# Designing a minibinder against a DUF1508 domain-containing protein

The target is a DUF1508 domain-containing protein from Mycobacteriaceae.

Target sequence: MRRPGLYVRQSENGDGEFWYVIKSPNGHILATSEMFPSRSNAKRAARAFIRLVAPVTVEFSYWAGPVPPLRAKGYRLVTERIR

Starting minibinder: SGRLSRRQKRTVRQLVDTLVDAATNESYSPFVQKVRFLHAAIRIDRAFRRVGNPAYIRSLDRLAAVAERVKRGEPLDARDVRRAAAPVQRAVDQ

The predicted pose of the binder on its target:
Amino acid sequence: MRRPGLYVRQSENGDGEFWYVIKSPNGHILATSEMFPSRSNAKRAARAFIRLVAPVTVEFSYWAGPVPPLRAKGYRLVTERIR
Amino acid sequence: SGRLSRRQKRTVRQLVDTLVDAATNESYSPFVQKVRFLHAAIRIDRAFRRVGNPAYIRSLDRLAAVAERVKRGEPLDARDVRRAAAPVQRAVDQ
């Protein structure tokens, strides 16, 4: 499978705000979204945008996991393809 | 009709700068130009439509036209982008 042409990192701030960042394969930030009320809303918005700039494969990722005191099995990067 | 807050206006001004930068920065590939331009344009469109102010929405006419051509594969033209950005900038500066 070919490398993704774009990477979308979904982030959150703990105050119920979610956003995404679009990165090139080289790690450069190309775009940052406004705030959304959920990961689902941010992902849906990212998918809608990706449809406009196709055709590249896109990896969507976000940090998930329990509170930091569980670091041995704590936060991990969850990834998936959304294009 | 509603108006953008001062913070929202600052954000839109930054997005307008991003539109112009996408079209004029020689270090960007055509694909990077397209991603940066279209994303900024969509953010501006959403911000203006949430407020629902007809003057803001009318200021998007040229930007929408450029965006449609870019979606179809036309290259980003700096003159077209500057012409499209000016009405948007004026709308938030009033």

All structures and mutational effects described here come from computation, and none has been measured in the lab.

## The central helix and the scaffold behind it

Round 1 tries V35L, which is predicted to be harmless but no help. V35, on the binder's second helix, rests against the target's L30, F49 and V53. Leucine keeps all three and also reaches target L6, but the binder's K34 and K71 lose their contacts, so gains and losses may cancel. The starting design remains the incumbent.

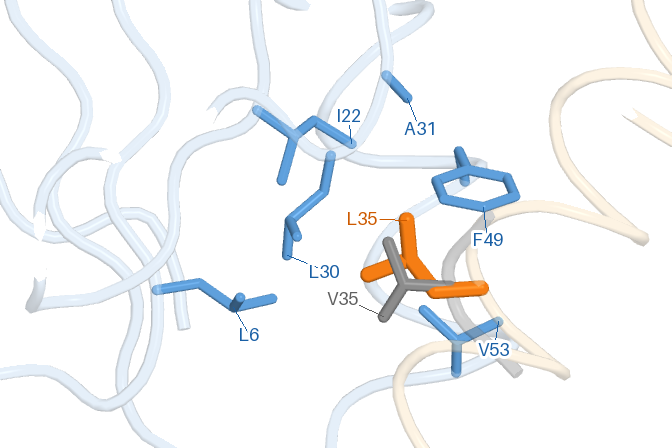
V35L, with the old side chain in gray, the new one in orange, and target residues including L6, L30, F49 and V53 in blue. Only one of the repeated predictions is pictured each time, with dashes for its possible hydrogen bonds; a bond that most other predictions lack is treated as absent in the text.

Round 2 brings P87V, and the modelled interface improves. Neither residue makes steady contact with the target from this spot in the binder's fourth helix. Proline lacks the backbone NH that helices use for hydrogen bonding, so replacing it may steady the scaffold. Across the interface, binder V35 gains target L6 and binder H39 gains target I22, while some packing on F49 and V53 is lost. This becomes the incumbent.

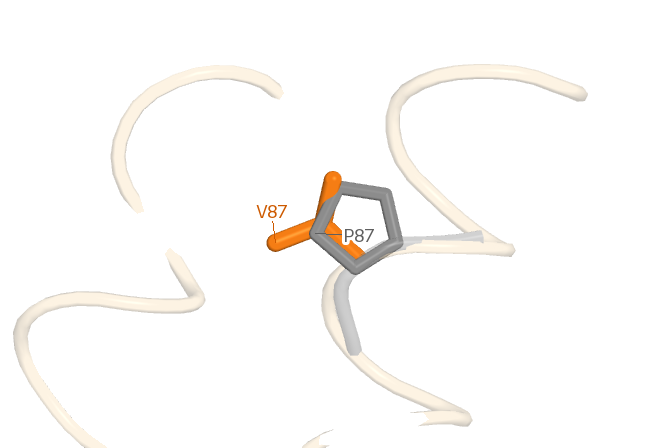
P87V, with no target residue near enough to draw.

## Along the target's strands and helix

In round 3, K34R/H39F is predicted to impair binding severely. Binder H39 hydrogen-bonds to the target's Y20 and nestles among I22, A31, S33 and F49. Phenylalanine keeps that packing but cannot form the bond. Arginine at 34 adds a hydrogen bond to the backbone of target V53, while binder F31 slips off V53 and V56. A larger, nonpolar ring may fit poorly at 39, though the two mutations cannot be separated. Both are discarded.

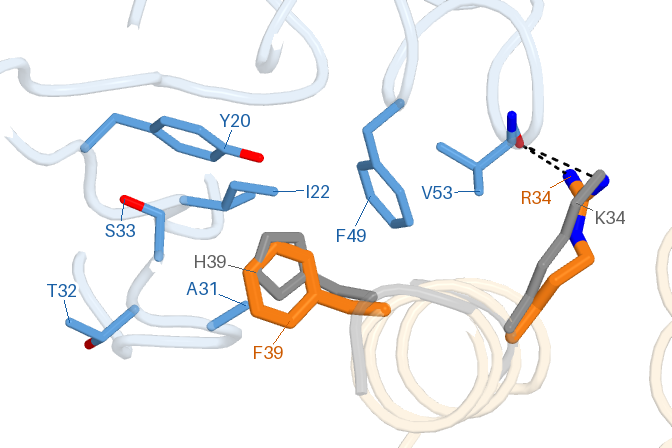
H39F and K34R, with target residues including Y20, I22, F49 and V53.

Round 4 tests L38F/R46Y, and predicted affinity is lower. Binder L38 only grazes target F49, and phenylalanine there leans on L52 instead. Binder R46 has a hydrogen bond to target Y20 and a salt bridge with E34, whereas tyrosine finds no lasting partner. Losing that charge pair is a plausible cost, and the incumbent stays.

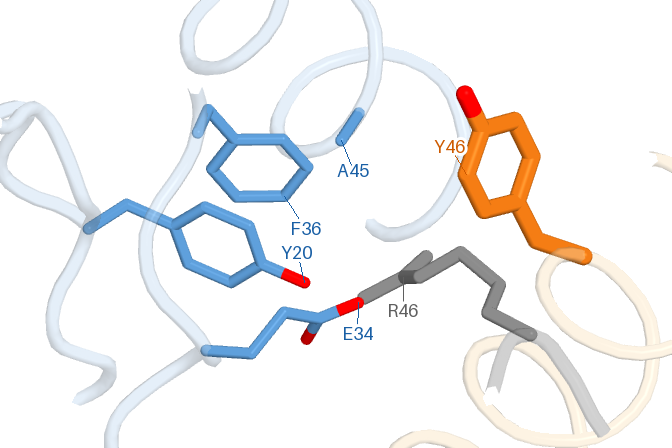
R46Y beside target Y20, E34, F36 and A45.

With F31S/I42N in round 5, the modelled interface deteriorates sharply. Binder F31 covers the target's L6, V53 and V56, and serine holds on to none of them. Binder I42 lies against target F49, which asparagine merely brushes. Both mutations put polar groups opposite greasy surface, probably sacrificing hydrophobic burial, and neither is kept.

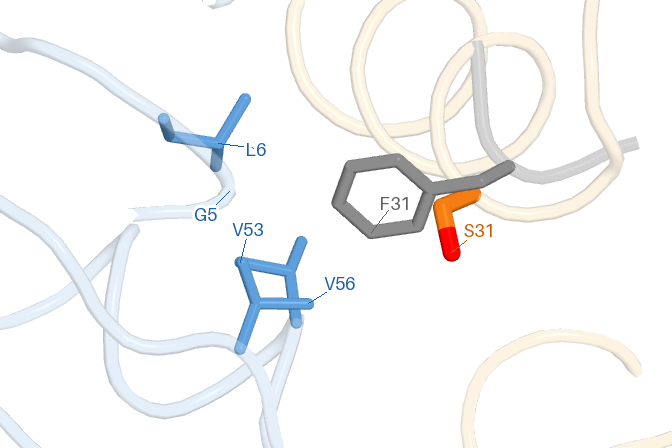
F31S near target G5, L6, V53 and V56.

Round 6 combines R36F/H39F, which is predicted to be very harmful. The variant has no reliable placement on the target, so its contacts cannot be read. In the incumbent, binder R36 lies against target L30 and hydrogen-bonds to its backbone, while binder H39 bonds to target Y20. Phenylalanine side chains can supply neither bond, which may be why the arrangement is lost. The pair is dropped.

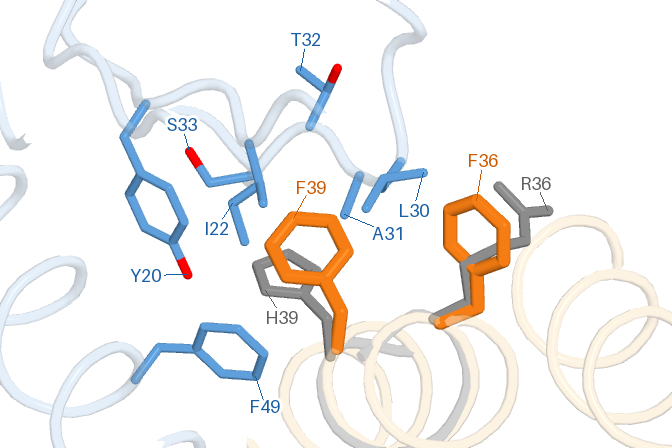
H39F and R36F laid onto the incumbent's pose, with target residues including Y20, L30 and F49.

## The third helix

Round 7 introduces Y56D/V70A, and predicted affinity is higher. Both positions are in the binder's third helix, and neither engages the target consistently before or after. The contacts do not explain the gain, which might come from how the binder holds its own fold. Both mutations enter the incumbent.

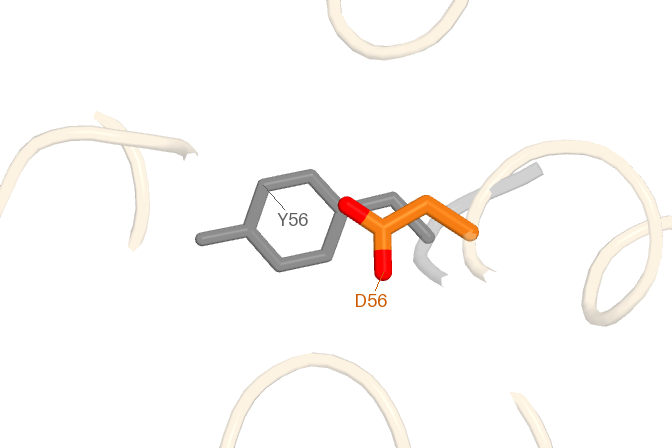
Y56D, with no target residue close enough to show.

## The L30 backbone and the hydrophobic patch

In round 8, R36F/H39M is predicted to diminish binding greatly. Again the complex cannot be modelled with confidence. Methionine is more flexible than phenylalanine, but it is likewise a poor substitute for a polar side chain, and R36's bond to the target's L30 backbone is once more forfeited. The incumbent is unchanged.

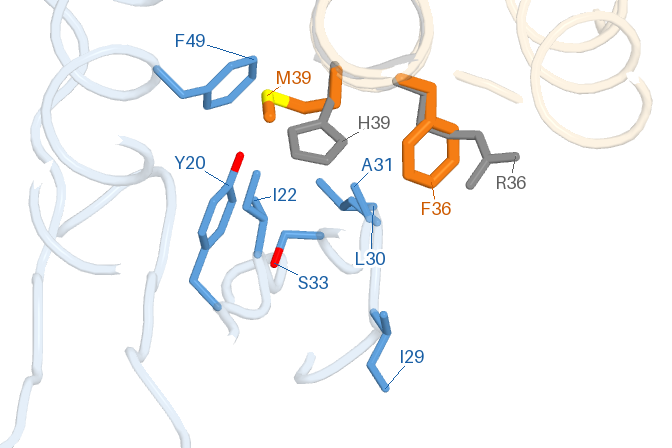
H39M and R36F superimposed on the incumbent's pose, with target residues including Y20, I22 and L30.

Round 9 tries F31L/K71Y, and predicted affinity is far lower. Leucine at binder position 31 retains target L6 but lets go of V56. Tyrosine at 71 touches target L52, as lysine did. Farther away, binder R43 loses its salt bridge with target E34 and binder H39 loses target I22, suggesting that the whole helix sits differently. The variant is set aside.

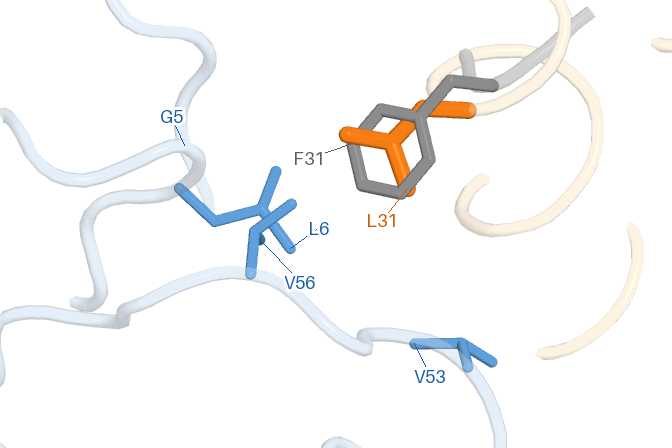
F31L with target G5, L6, V53 and V56.

Round 10 pairs F31L/I42V and is predicted to boost binding. This time leucine holds both L6 and V56 on the target. Valine at 42 only skims target F49 and L52, where isoleucine pressed on both, yet binder L38 now meets F49 and binder V35 reaches I22. Smaller side chains may let the helix settle more snugly, although neither mutation can claim the credit alone. Leucine at 31 is evidently workable, which casts suspicion on K71Y in the previous round. This design takes over as incumbent.

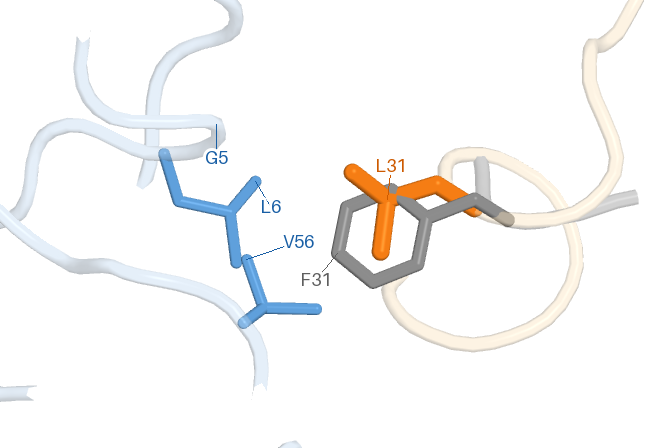
F31L against target G5, L6 and V56.

K71M, alone in round 11, is predicted to be harmful. Methionine touches target L52 just as the binder's lysine does, so the contacts offer no explanation. Both replacements tried here remove a positive charge, which may matter to the binder's fold or its electrostatics. Lysine stays.

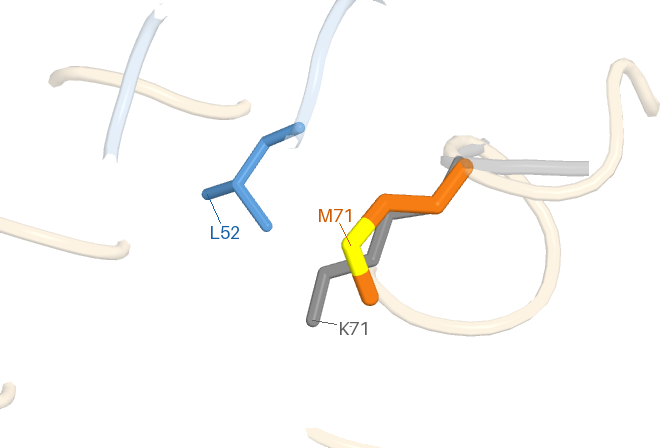
K71M next to target L52.

Round 12 makes R36D/V42M, and the modelled interface deteriorates drastically. No dependable binding arrangement emerges. Aspartate is short and negative, ill suited to replace arginine as a hydrogen-bond donor to the target's L30 backbone. Methionine also adds bulk where valine sat lightly by target F49 and L52. Either could be responsible, and both are rejected.

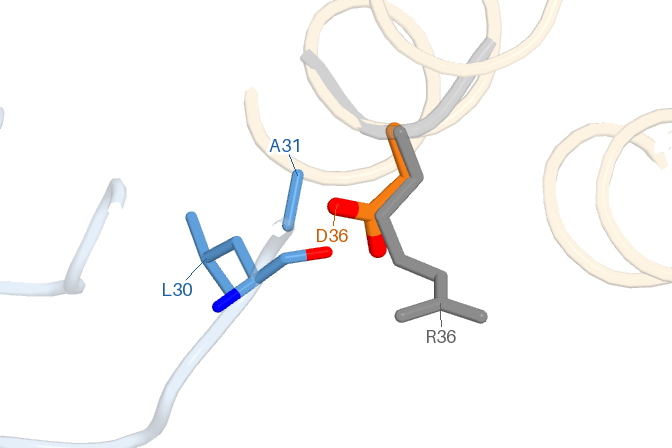
R36D placed on the incumbent's pose, beside target L30 and A31.

## Around Y20 and E34

In round 13, L31M/R43H is predicted to impair binding heavily. Binder R43 hydrogen-bonds to the backbone of target T32, lies along S33 and forms a salt bridge with E34. Histidine, shorter and mostly neutral, still touches E34 but loses both polar links. It bonds to target Y20 instead, while binder R46 loses its own bond to that tyrosine. Methionine at 31 keeps target L6 but misses V56. With both ends of the interface apparently weakened, the incumbent stands.

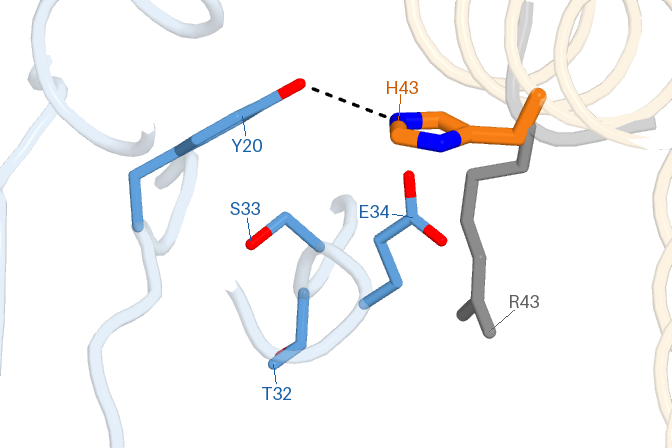
R43H among target Y20, T32, S33 and E34.

Round 14 tests H39N, and predicted affinity is about the same. Asparagine gives up the hydrogen bond to target Y20 and some packing, but stays against A31 and F49 and bonds to the backbone of T32. The binder's R43 also loses its salt bridge, and R46 its bond to Y20. None of these links therefore looks indispensable, and position 39 may simply need a compact polar side chain with a partner. Histidine is retained.

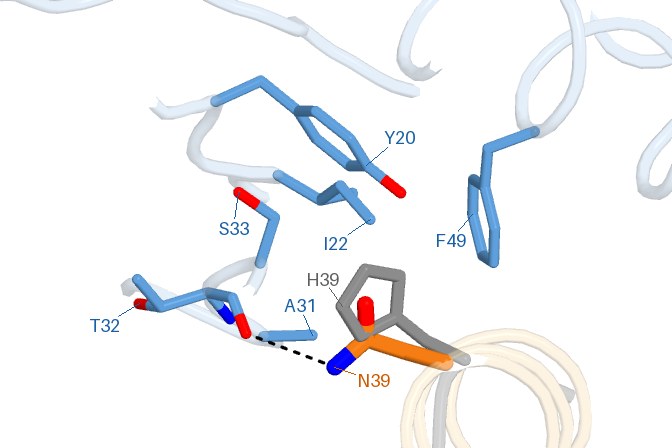
H39N with target Y20, I22, A31, T32, S33 and F49.

## The periphery and the F49 side

A47L/A55R, in round 15, is predicted to be harmless, with no benefit. These positions lie in the binder's second and third helices, and neither the alanines nor their replacements make lasting target contacts. That fits the flat result, and the mutations are not carried forward.

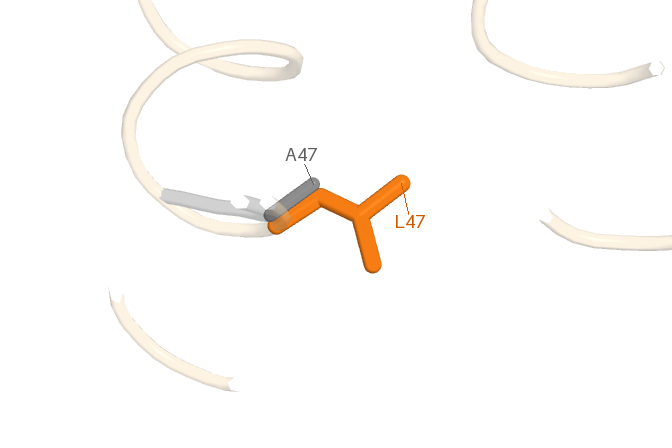
A47L, with no target residue within drawing distance.

Round 16 brings V42F/R43K, which is predicted to diminish binding. Phenylalanine spreads over the target's A48, F49 and L52, covering more than valine does. Lysine preserves the bond to the target's T32 backbone but loses the E34 salt bridge and the packing along S33. Binder L31 also leaves target L6. The big ring may displace the helix, or lysine may be an incomplete substitute for arginine. The incumbent keeps its place.

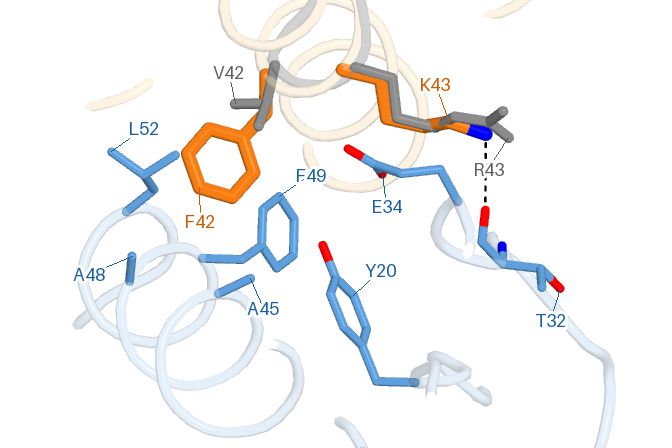
R43K and V42F, with target residues including T32, E34, A48, F49 and L52.

In round 17, V35L/H39F makes the modelled interface deteriorate badly. The variant cannot be positioned reliably. In the incumbent, binder V35 and H39 sit one helical turn apart and both touch target I22 and F49, so enlarging both may crowd that spot. V35L was tolerated alone in an earlier design, which points toward H39F without proving it. Neither is adopted.

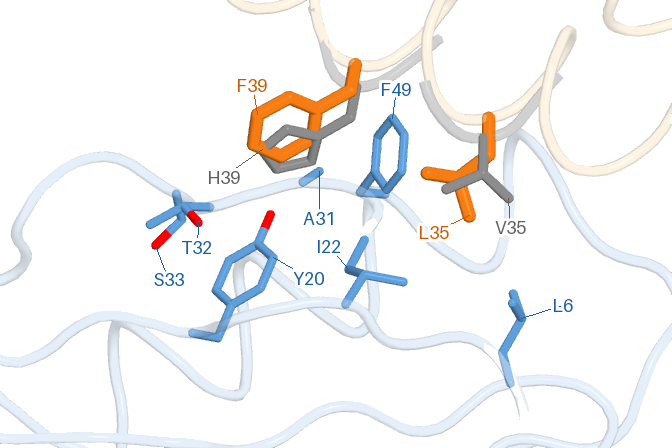
H39F and V35L overlaid on the incumbent's pose, with target residues including L6, Y20, I22 and F49.

## What the target wants

The best design is the one from round 10, carrying F31L/I42V/Y56D/V70A/P87V. Its interface is modelled with confidence, and its predicted binding is much better than that of the starting design.

Final minibinder: SGRLSRRQKRTVRQLVDTLVDAATNESYSPLVQKVRFLHAAVRIDRAFRRVGNPADIRSLDRLAAVAERAKRGEPLDARDVRRAAAVVQRAVDQ

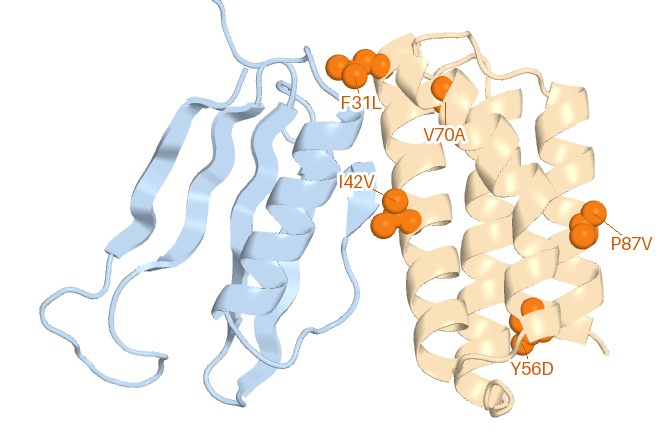
The final complex, with the target in pale blue, the binder in pale orange and the mutated side chains as orange spheres.

The predictions favor one main binding helix with a moderately sized hydrophobic stripe. Binder L31 covers target L6 and V56, binder V32, V35 and L38 together cover target L6, I22, L30 and F49, and a small valine at 42 works alongside them.

Beside that stripe, the models prefer polar side chains: R36 for the target's L30 backbone, histidine or asparagine at 39, R43 for the target's T32 backbone and E34, and R46 for its Y20 and E34. Lysine is preferred at 71, next to target L52. Positions away from the target count too, as P87V and the Y56D/V70A pair show.

The predictions argue against bulky nonpolar residues at 39, giving up the arginines at 36, 43 or 46, making 31 and 42 polar, and enlarging 42. Those warnings all rest on paired mutations, so the blame for any one position remains an inference.